Scientist: I'd like to understand the surface this binder covers. The target is a T9SS type A sorting domain-containing protein from Niastella caeni, and the binder is a 94-residue helical minibinder.
Target sequence: MPPEKLRVSNAPNPASVTTKIFYELPAYGRVSIKVFDMLGREVTTLVDAGKQAGFHSTDLDVASLQNGLYYYRIRVKTAKKIWVQTGKISVIK
Starting binder sequence: SVEEYFKKALSKEEVEEFSKEFSPSEVRFMSFATVYFKLAAKVLQDGRENAREYIRLLKELREARPKYISDPKTREEMGKKIEELIEKLEKLLQ

This is the structural model for those sequences.
């Protein structure tokens, strides 16, 4: 049963090699997941695609990132609503 | 108020973990960046409905820069990013 709203989490955090961003969609939608440093500079785009309702995940490889705090932004556009959420990823090797 | 956002920016565990690797001033900037990103997401999500409130919070955040940001160049950069969000919201009110 899909959730009533977008649900997002990430683990492990802190991350040393890789981490996953988990997201559960309430409906089919266009998903964008981007990662930023503390100054708002885009580090990478992890997802930019249509996704069915339900559970999804994507990997972030942090091996090449400097230690520090990073942010991801997930934007989901469905037929009826746009959801925007952020999360933090602590990179500590 | 923006103070409520700062209280919740980094957990006690996050502060402890980051303090092992980073200076107090770096951890303060991490708190500032966390609040900035949270407000930026809110602007994108429902800025049309809440423009006046978010403008007020962003102006408070802009004024908080000296307390959280030691480096003048970083302070200027964050000021420009905050102003960009304020301008976006002001256009929604027109």

Colleague: The binder covers one face of the target's strands and the loops beside it. The face is mixed. Phe36, Met38, Leu39, Leu69, Tyr71 and Val84 offer greasy or aromatic surface, while Arg41, Arg73 and Lys88 bring positive charge. The binder's third helix lies at the center, with Met30, Ala33, Thr34, Phe37, Ala41, Leu44 and Gln45 all touching the target. Its second helix adds Glu14 and Phe18. Everything here is computed: the structures are models, and each binding change is read from how a structure prediction model scores the interface, not from an experiment.

Scientist: Start with E14W + M30W. How would you describe the impact on binding?

Colleague: Negative, most likely, and by a large margin. In the parent sequence, Glu14 on helix 2 forms a salt bridge with the target's Lys88. Met30 on helix 3 packs against Met38 and Leu69, and its backbone hydrogen-bonds to Tyr71. The variant has no reliable modelled pose, so its new contacts can't be read. Tryptophan carries no charge to answer Lys88, which may contribute, but the two changes can't be separated.

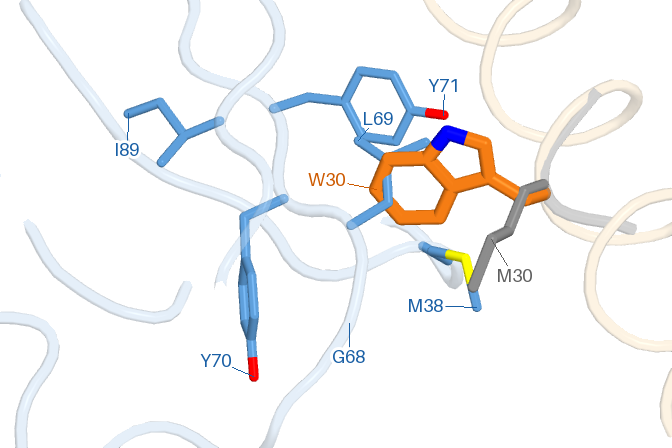
Close-up of M30W, with the variant laid onto the parent's pose: old side chain gray, new one orange, and target residues blue, including Met38, Leu69 and Tyr71. Throughout, dashed lines are the polar contacts of just the one model drawn; a bond that most other predictions lack is treated as absent in the text.

Scientist: Next is A9L + E77L, again on the starting design. Does it push the affinity up or down?

Colleague: Down, and far down, by the prediction. Ala9 on helix 1 makes a backbone hydrogen bond to the target's Lys88, and Leu9 keeps no lasting contact. On helix 4, Glu77 only grazes Leu39 and Arg41, whereas Leu77 packs on Gly40 and Arg41. The whole binder also sits differently, so single contacts explain little. One possible factor is that leucine removes a negative charge near Arg41.

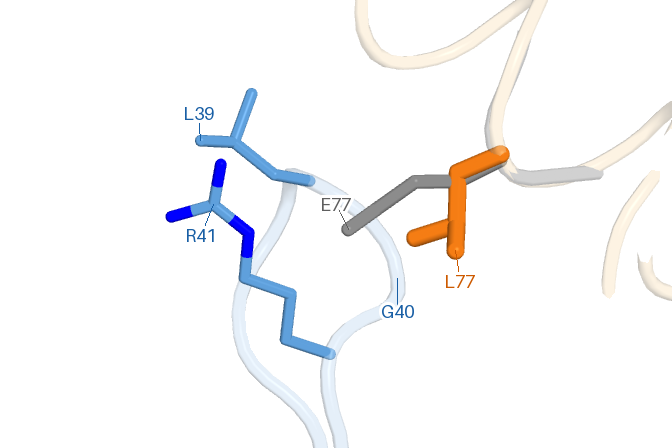
Close-up of E77L, with the old binder laid onto the new pose, near target residues Leu39, Gly40 and Arg41.

Scientist: Could you tell me whether E17I + F22S + A41V makes this a weaker binder of the target?

Colleague: Yes, a much weaker one, as modelled. Glu17 on helix 2 packs on the target's Ile92, but Ile17 makes only slight contact there and with Pro14. Phe22, in a loop, packs on Asn67 and Gly68, and Ser22 holds neither. On helix 3, residue 41 moves its packing from Thr86 to Val84, and Phe37 loses Gly40. Serine is small and polar, so it probably can't replace the phenylalanine's packing, though the three changes came together.

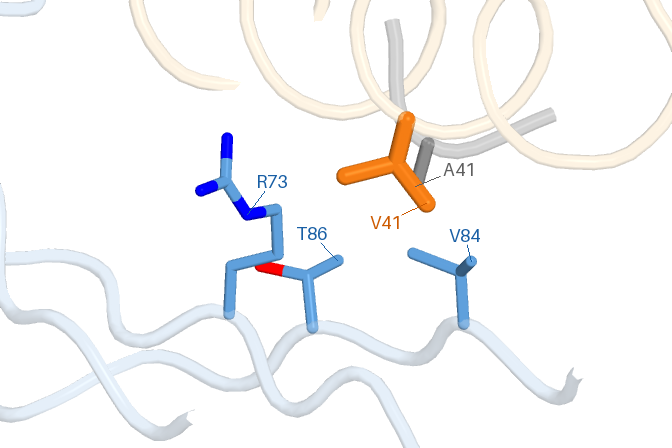
Close-up of A41V, with target residues Arg73, Val84 and Thr86.

Scientist: So the starting design is still the parent sequence. Would A9E + F29L tighten or loosen the grip on the target?

Colleague: Tighten it, according to the prediction, so both changes are carried forward. Glu9 keeps the backbone hydrogen bond to the target's Lys88. On helix 3, Phe29 packs on Met38 and Leu39, while the smaller Leu29 touches them only lightly. The gains lie elsewhere: Leu10 now packs on Lys88, and Ala41 and Gln45 both pack on Val84. Perhaps the binder settles better overall, but the pair can't be split.

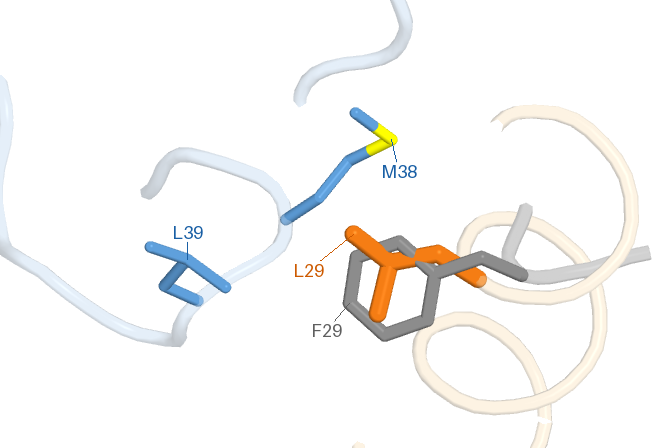
Close-up of F29L, with target residues Met38 and Leu39.

Scientist: On that new parent sequence, how would you describe the impact of F18L + L44F?

Colleague: Negative, most likely, and strongly so. Phe18 on helix 2 packs on the target's Leu69, and Leu18 only skims Leu69 and Ser90. Leu44 on helix 3 packs on Arg73 and Val84, and Phe44 keeps only Val84. Leu29 gains Met38, but Ala41 loses Thr86. Leucine is smaller than phenylalanine, which may be why position 18 covers less.

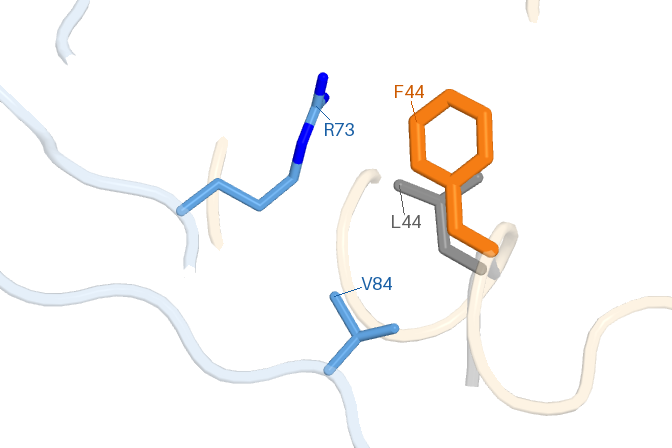
Close-up of L44F, with target residues Arg73 and Val84.

Scientist: I'd welcome your opinion on T34P + K81L. Up or down?

Colleague: Down, by a wide predicted margin. Thr34, on helix 3, hydrogen-bonds to the target's Tyr71 through both backbone and side chain, and packs on Tyr71 and Lys88. Lys81 on helix 4 packs on Leu39 and Gly40. No trustworthy pose emerges for the variant. Proline tends to disrupt helices, so it is a likely culprit, though K81L isn't tested separately.

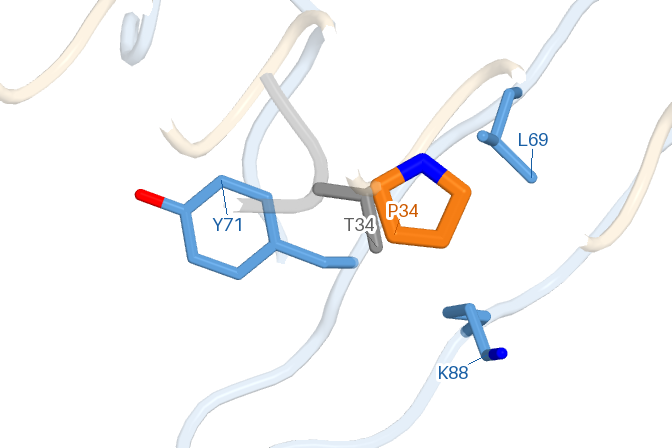
Close-up of T34P, with target residues Leu69, Tyr71 and Lys88.

Scientist: Now a single change, E14Q. Is the result a weaker binder?

Colleague: Yes, far weaker in the prediction, and here the effect belongs to one position. Glu14 forms a salt bridge with the target's Lys88, and Gln14 merely brushes it. Leu10 also stops packing on Lys88, and Ala41 on Thr86. Glutamine is close to glutamate in size but uncharged, so the missing charge is the natural explanation.

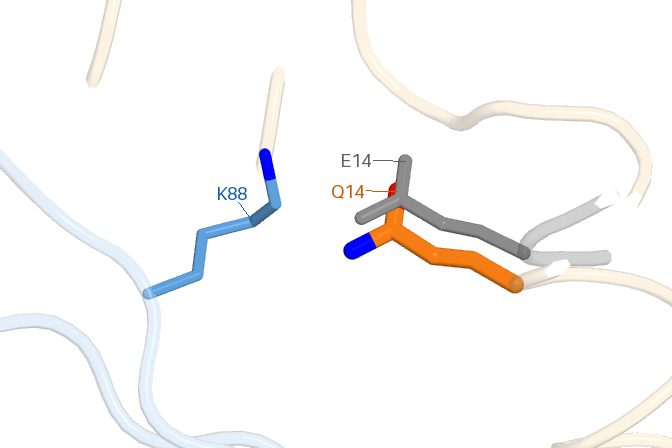
Close-up of E14Q, with target residue Lys88.

Scientist: Would L10M + E77M tighten or loosen the grip?

Colleague: Loosen it, and severely, the model suggests. Leu10, in a loop, packs on the target's Lys88. Glu77 on helix 4 now has a salt bridge with Arg41. The variant's pose is too uncertain to show what replaces them. Methionine can't form that salt bridge, which may matter, but L10M could share the blame.

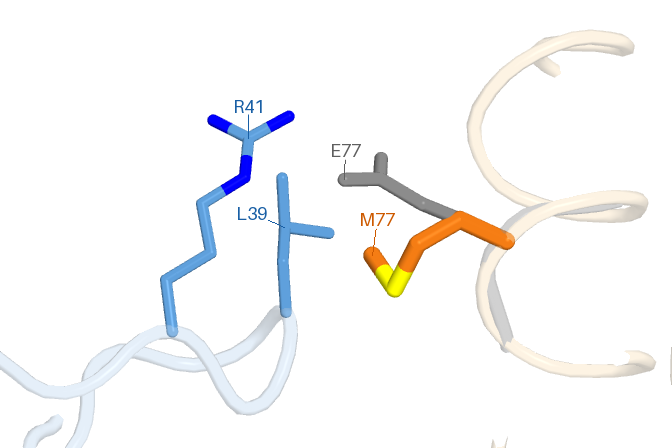
Close-up of E77M, with the variant laid onto the parent's pose, near target residues Leu39 and Arg41.

Scientist: And E9D + E14D + F37I? What is the likely impact on binding?

Colleague: Negative, most likely, and large. In the parent sequence, Glu9 hydrogen-bonds to the target's Lys88 through its backbone, Glu14 pairs with the same lysine by charge, and Phe37 on helix 3 packs on Phe36, Gly40 and Tyr71. The variant can't be placed with confidence. Aspartate keeps the charge on a shorter side chain, and isoleucine lacks the aromatic ring. Either could hurt, and the prediction doesn't say which.

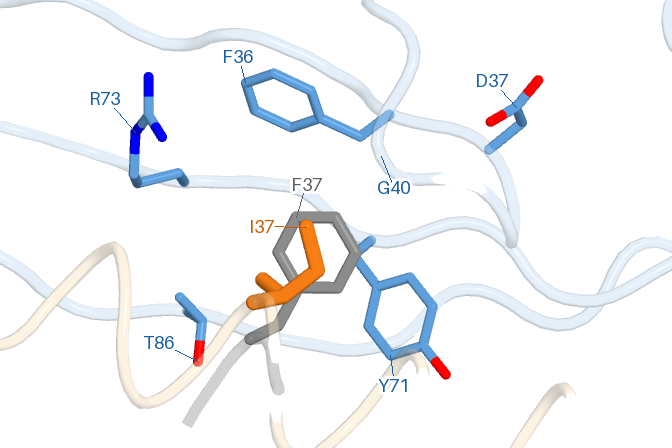
Close-up of F37I, with target residues including Phe36, Gly40, Tyr71 and Thr86.

Scientist: What about E14R + T74S + E77Y? Does affinity go up or down?

Colleague: Down, and heavily, as predicted. Glu14 and Glu77 hold salt bridges with the target's Lys88 and Arg41, and Thr74 on helix 4 packs on Leu39. Again the model gives no dependable pose. Arg14 would put positive charge where Lys88 already has it, so repulsion is a reasonable suspicion, but three changes are mixed here.

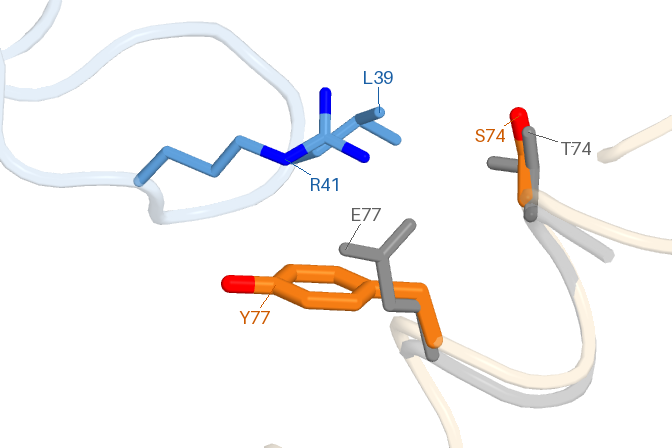
Close-up of E77Y and T74S, with target residues Leu39 and Arg41.

Scientist: L29F puts back the starting design's phenylalanine, this time on its own. Is that a weaker binder?

Colleague: Yes, much weaker by the prediction. The contacts don't explain it: Leu29 on helix 3 has only light contact with the target's Met38 and Leu39, and the variant lacks a reliable pose. What can be said is that, in this parent sequence, the larger aromatic side chain is strongly disfavored.

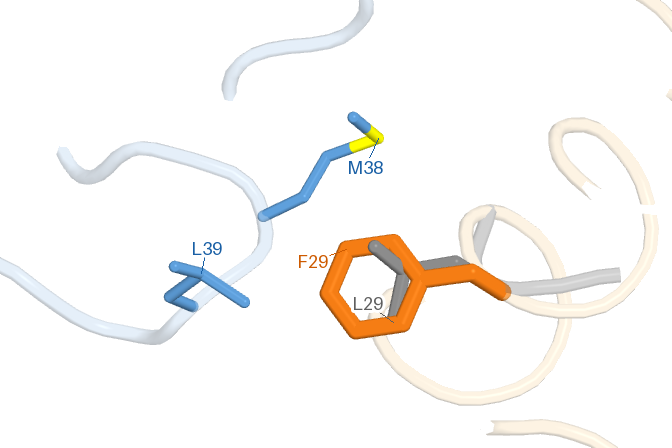
Close-up of L29F, with the variant laid onto the parent's pose, near target residues Met38 and Leu39.

Scientist: Would T74D, also alone, tighten or loosen the grip?

Colleague: Tighten it, the prediction says, so Asp74 joins the parent sequence. On helix 4, it packs on the target's Leu39 just as Thr74 did. Leu29 now packs on Met38, and Glu77 packs on Arg41. Against that, Glu9 loses its backbone hydrogen bond to Lys88, Thr34 its packing on Lys88, and Ala41 its packing on Thr86. A negative charge in the neighborhood of Arg41 may help, though no direct contact between Asp74 and Arg41 is modelled.

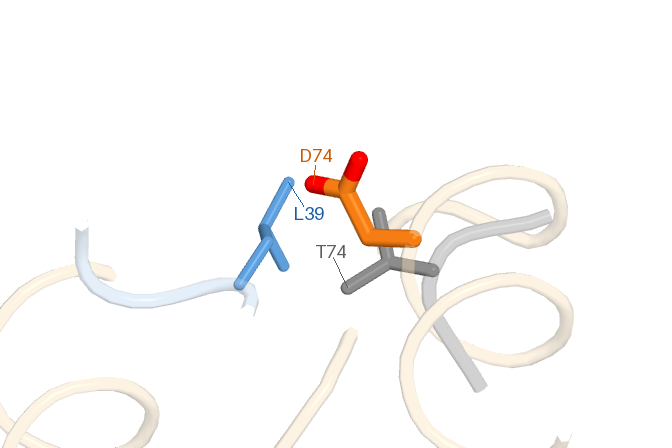
Close-up of T74D, with target residue Leu39.

Scientist: With Asp74 in place, how would F37M + L44F + E77D affect binding?

Colleague: Negatively, most likely, and by a lot. Phe37 packs on the target's Phe36, Gly40, Tyr71 and Thr86, with a backbone hydrogen bond to Thr86. Leu44 packs on Arg73 and Val84, and Glu77 both packs on Arg41 and forms a salt bridge with it. The variant's pose is unreliable. Methionine has no aromatic ring to offer Phe36 and Tyr71, which may be part of the loss.

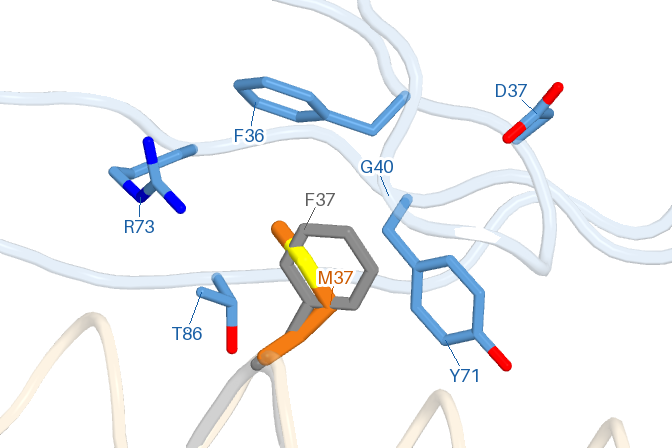
Close-up of F37M, with target residues including Phe36, Gly40, Tyr71 and Thr86.

Scientist: Your opinion on E9A + E26K + Q45E? Up or down?

Colleague: Up, by the prediction, and all three changes are kept. Glu9 only grazes the target's Lys88, while Ala9, the starting residue, regains the backbone hydrogen bond. On helix 3, Glu26 has no steady contact, but Lys26 packs on Met38. Glu45 keeps Gln45's side-chain hydrogen bond to the backbone of Val84 and its packing there, and adds Trp83. Lysine's long carbon chain plausibly suits Met38, but credit can't be divided among the three.

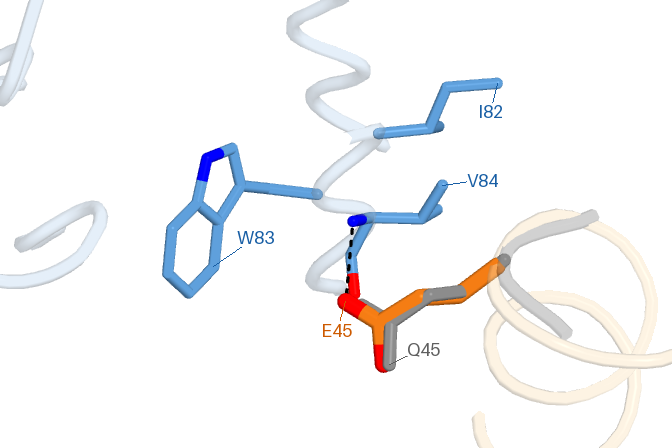
Close-up of Q45E, with target residues Ile82, Trp83 and Val84.

Scientist: Does K26V + T34I + A41I then give a weaker binder?

Colleague: Yes, far weaker, as modelled. Val26 loses the target's Met38. Ile34 keeps the backbone hydrogen bond to Tyr71 but not the side-chain one, while packing on Leu69, Tyr71 and Lys88. Ile41 reaches Arg73, Val84 and Thr86, where Ala41 packs on Val84 alone. Yet Ala9 and Leu10 lose Lys88, and Phe18 loses Leu69. The bulkier isoleucines may gain local contact at the expense of the overall fit.

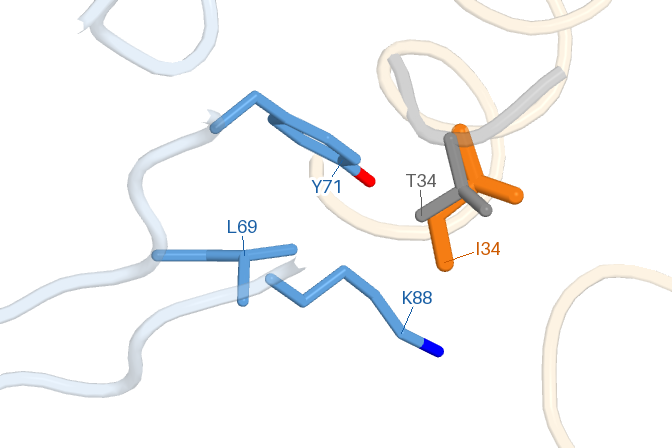
Close-up of T34I, with target residues Leu69, Tyr71 and Lys88.

Scientist: And E14W + L44Y: tighter or looser?

Colleague: Looser, by a large predicted margin. Trp14 packs on the target's Lys88 and Ser90 but gives up Glu14's salt bridge. Tyr44 still packs on Arg73 and Val84, as Leu44 does. Ala9 loses its backbone hydrogen bond to Lys88, and Phe37 loses Thr86. Packing on the lysine apparently doesn't make up for the lost charge pairing, though L44Y may contribute.

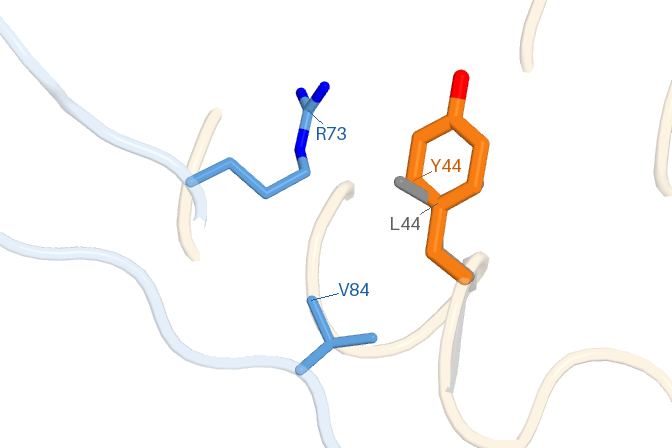
Close-up of L44Y, with target residues Arg73 and Val84.

Scientist: Which design stands best, then?

Colleague: The parent sequence that came out of E9A + E26K + Q45E. It differs from the start by F29L, T74D, E26K and Q45E, and its predicted binding is far better than the starting design's.
Final binder sequence: SVEEYFKKALSKEEVEEFSKEFSPSKVRLMSFATVYFKLAAKVLEDGRENAREYIRLLKELREARPKYISDPKDREEMGKKIEELIEKLEKLLQ

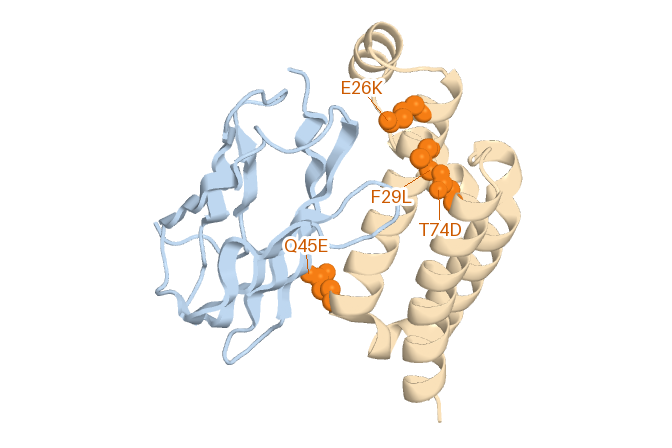
The whole final complex, with the target pale blue, the binder pale orange, and the side chains that differ from the start shown as orange spheres.

Scientist: So what does this target want from a binder?

Colleague: The predictions favor a negative charge at position 14, facing Lys88. E14Q shows this alone, and the variants with tryptophan, aspartate or arginine there all fall too, though in company. Glu77 looks similar opposite Arg41: leucine, methionine, tyrosine and aspartate all appear in losing variants, never alone. Asp74 is favored by a single-change test.

Along the center of the interface, the predictions favor keeping Phe18, Met30, Phe37 and Leu44 against the target's greasy and aromatic patches, and Thr34 for its hydrogen bonds to Tyr71. Position 29 prefers leucine to phenylalanine, again tested alone. Ala41 seems best left small, since valine and isoleucine both appear in losing variants. Lys26 and Glu45 are promising but were only tested together.

What to avoid is removing or reversing charge opposite Lys88, putting proline in the central helix, and assuming that a larger side chain is a better one. Several variants gain contact at the changed residue and are still predicted to bind far worse.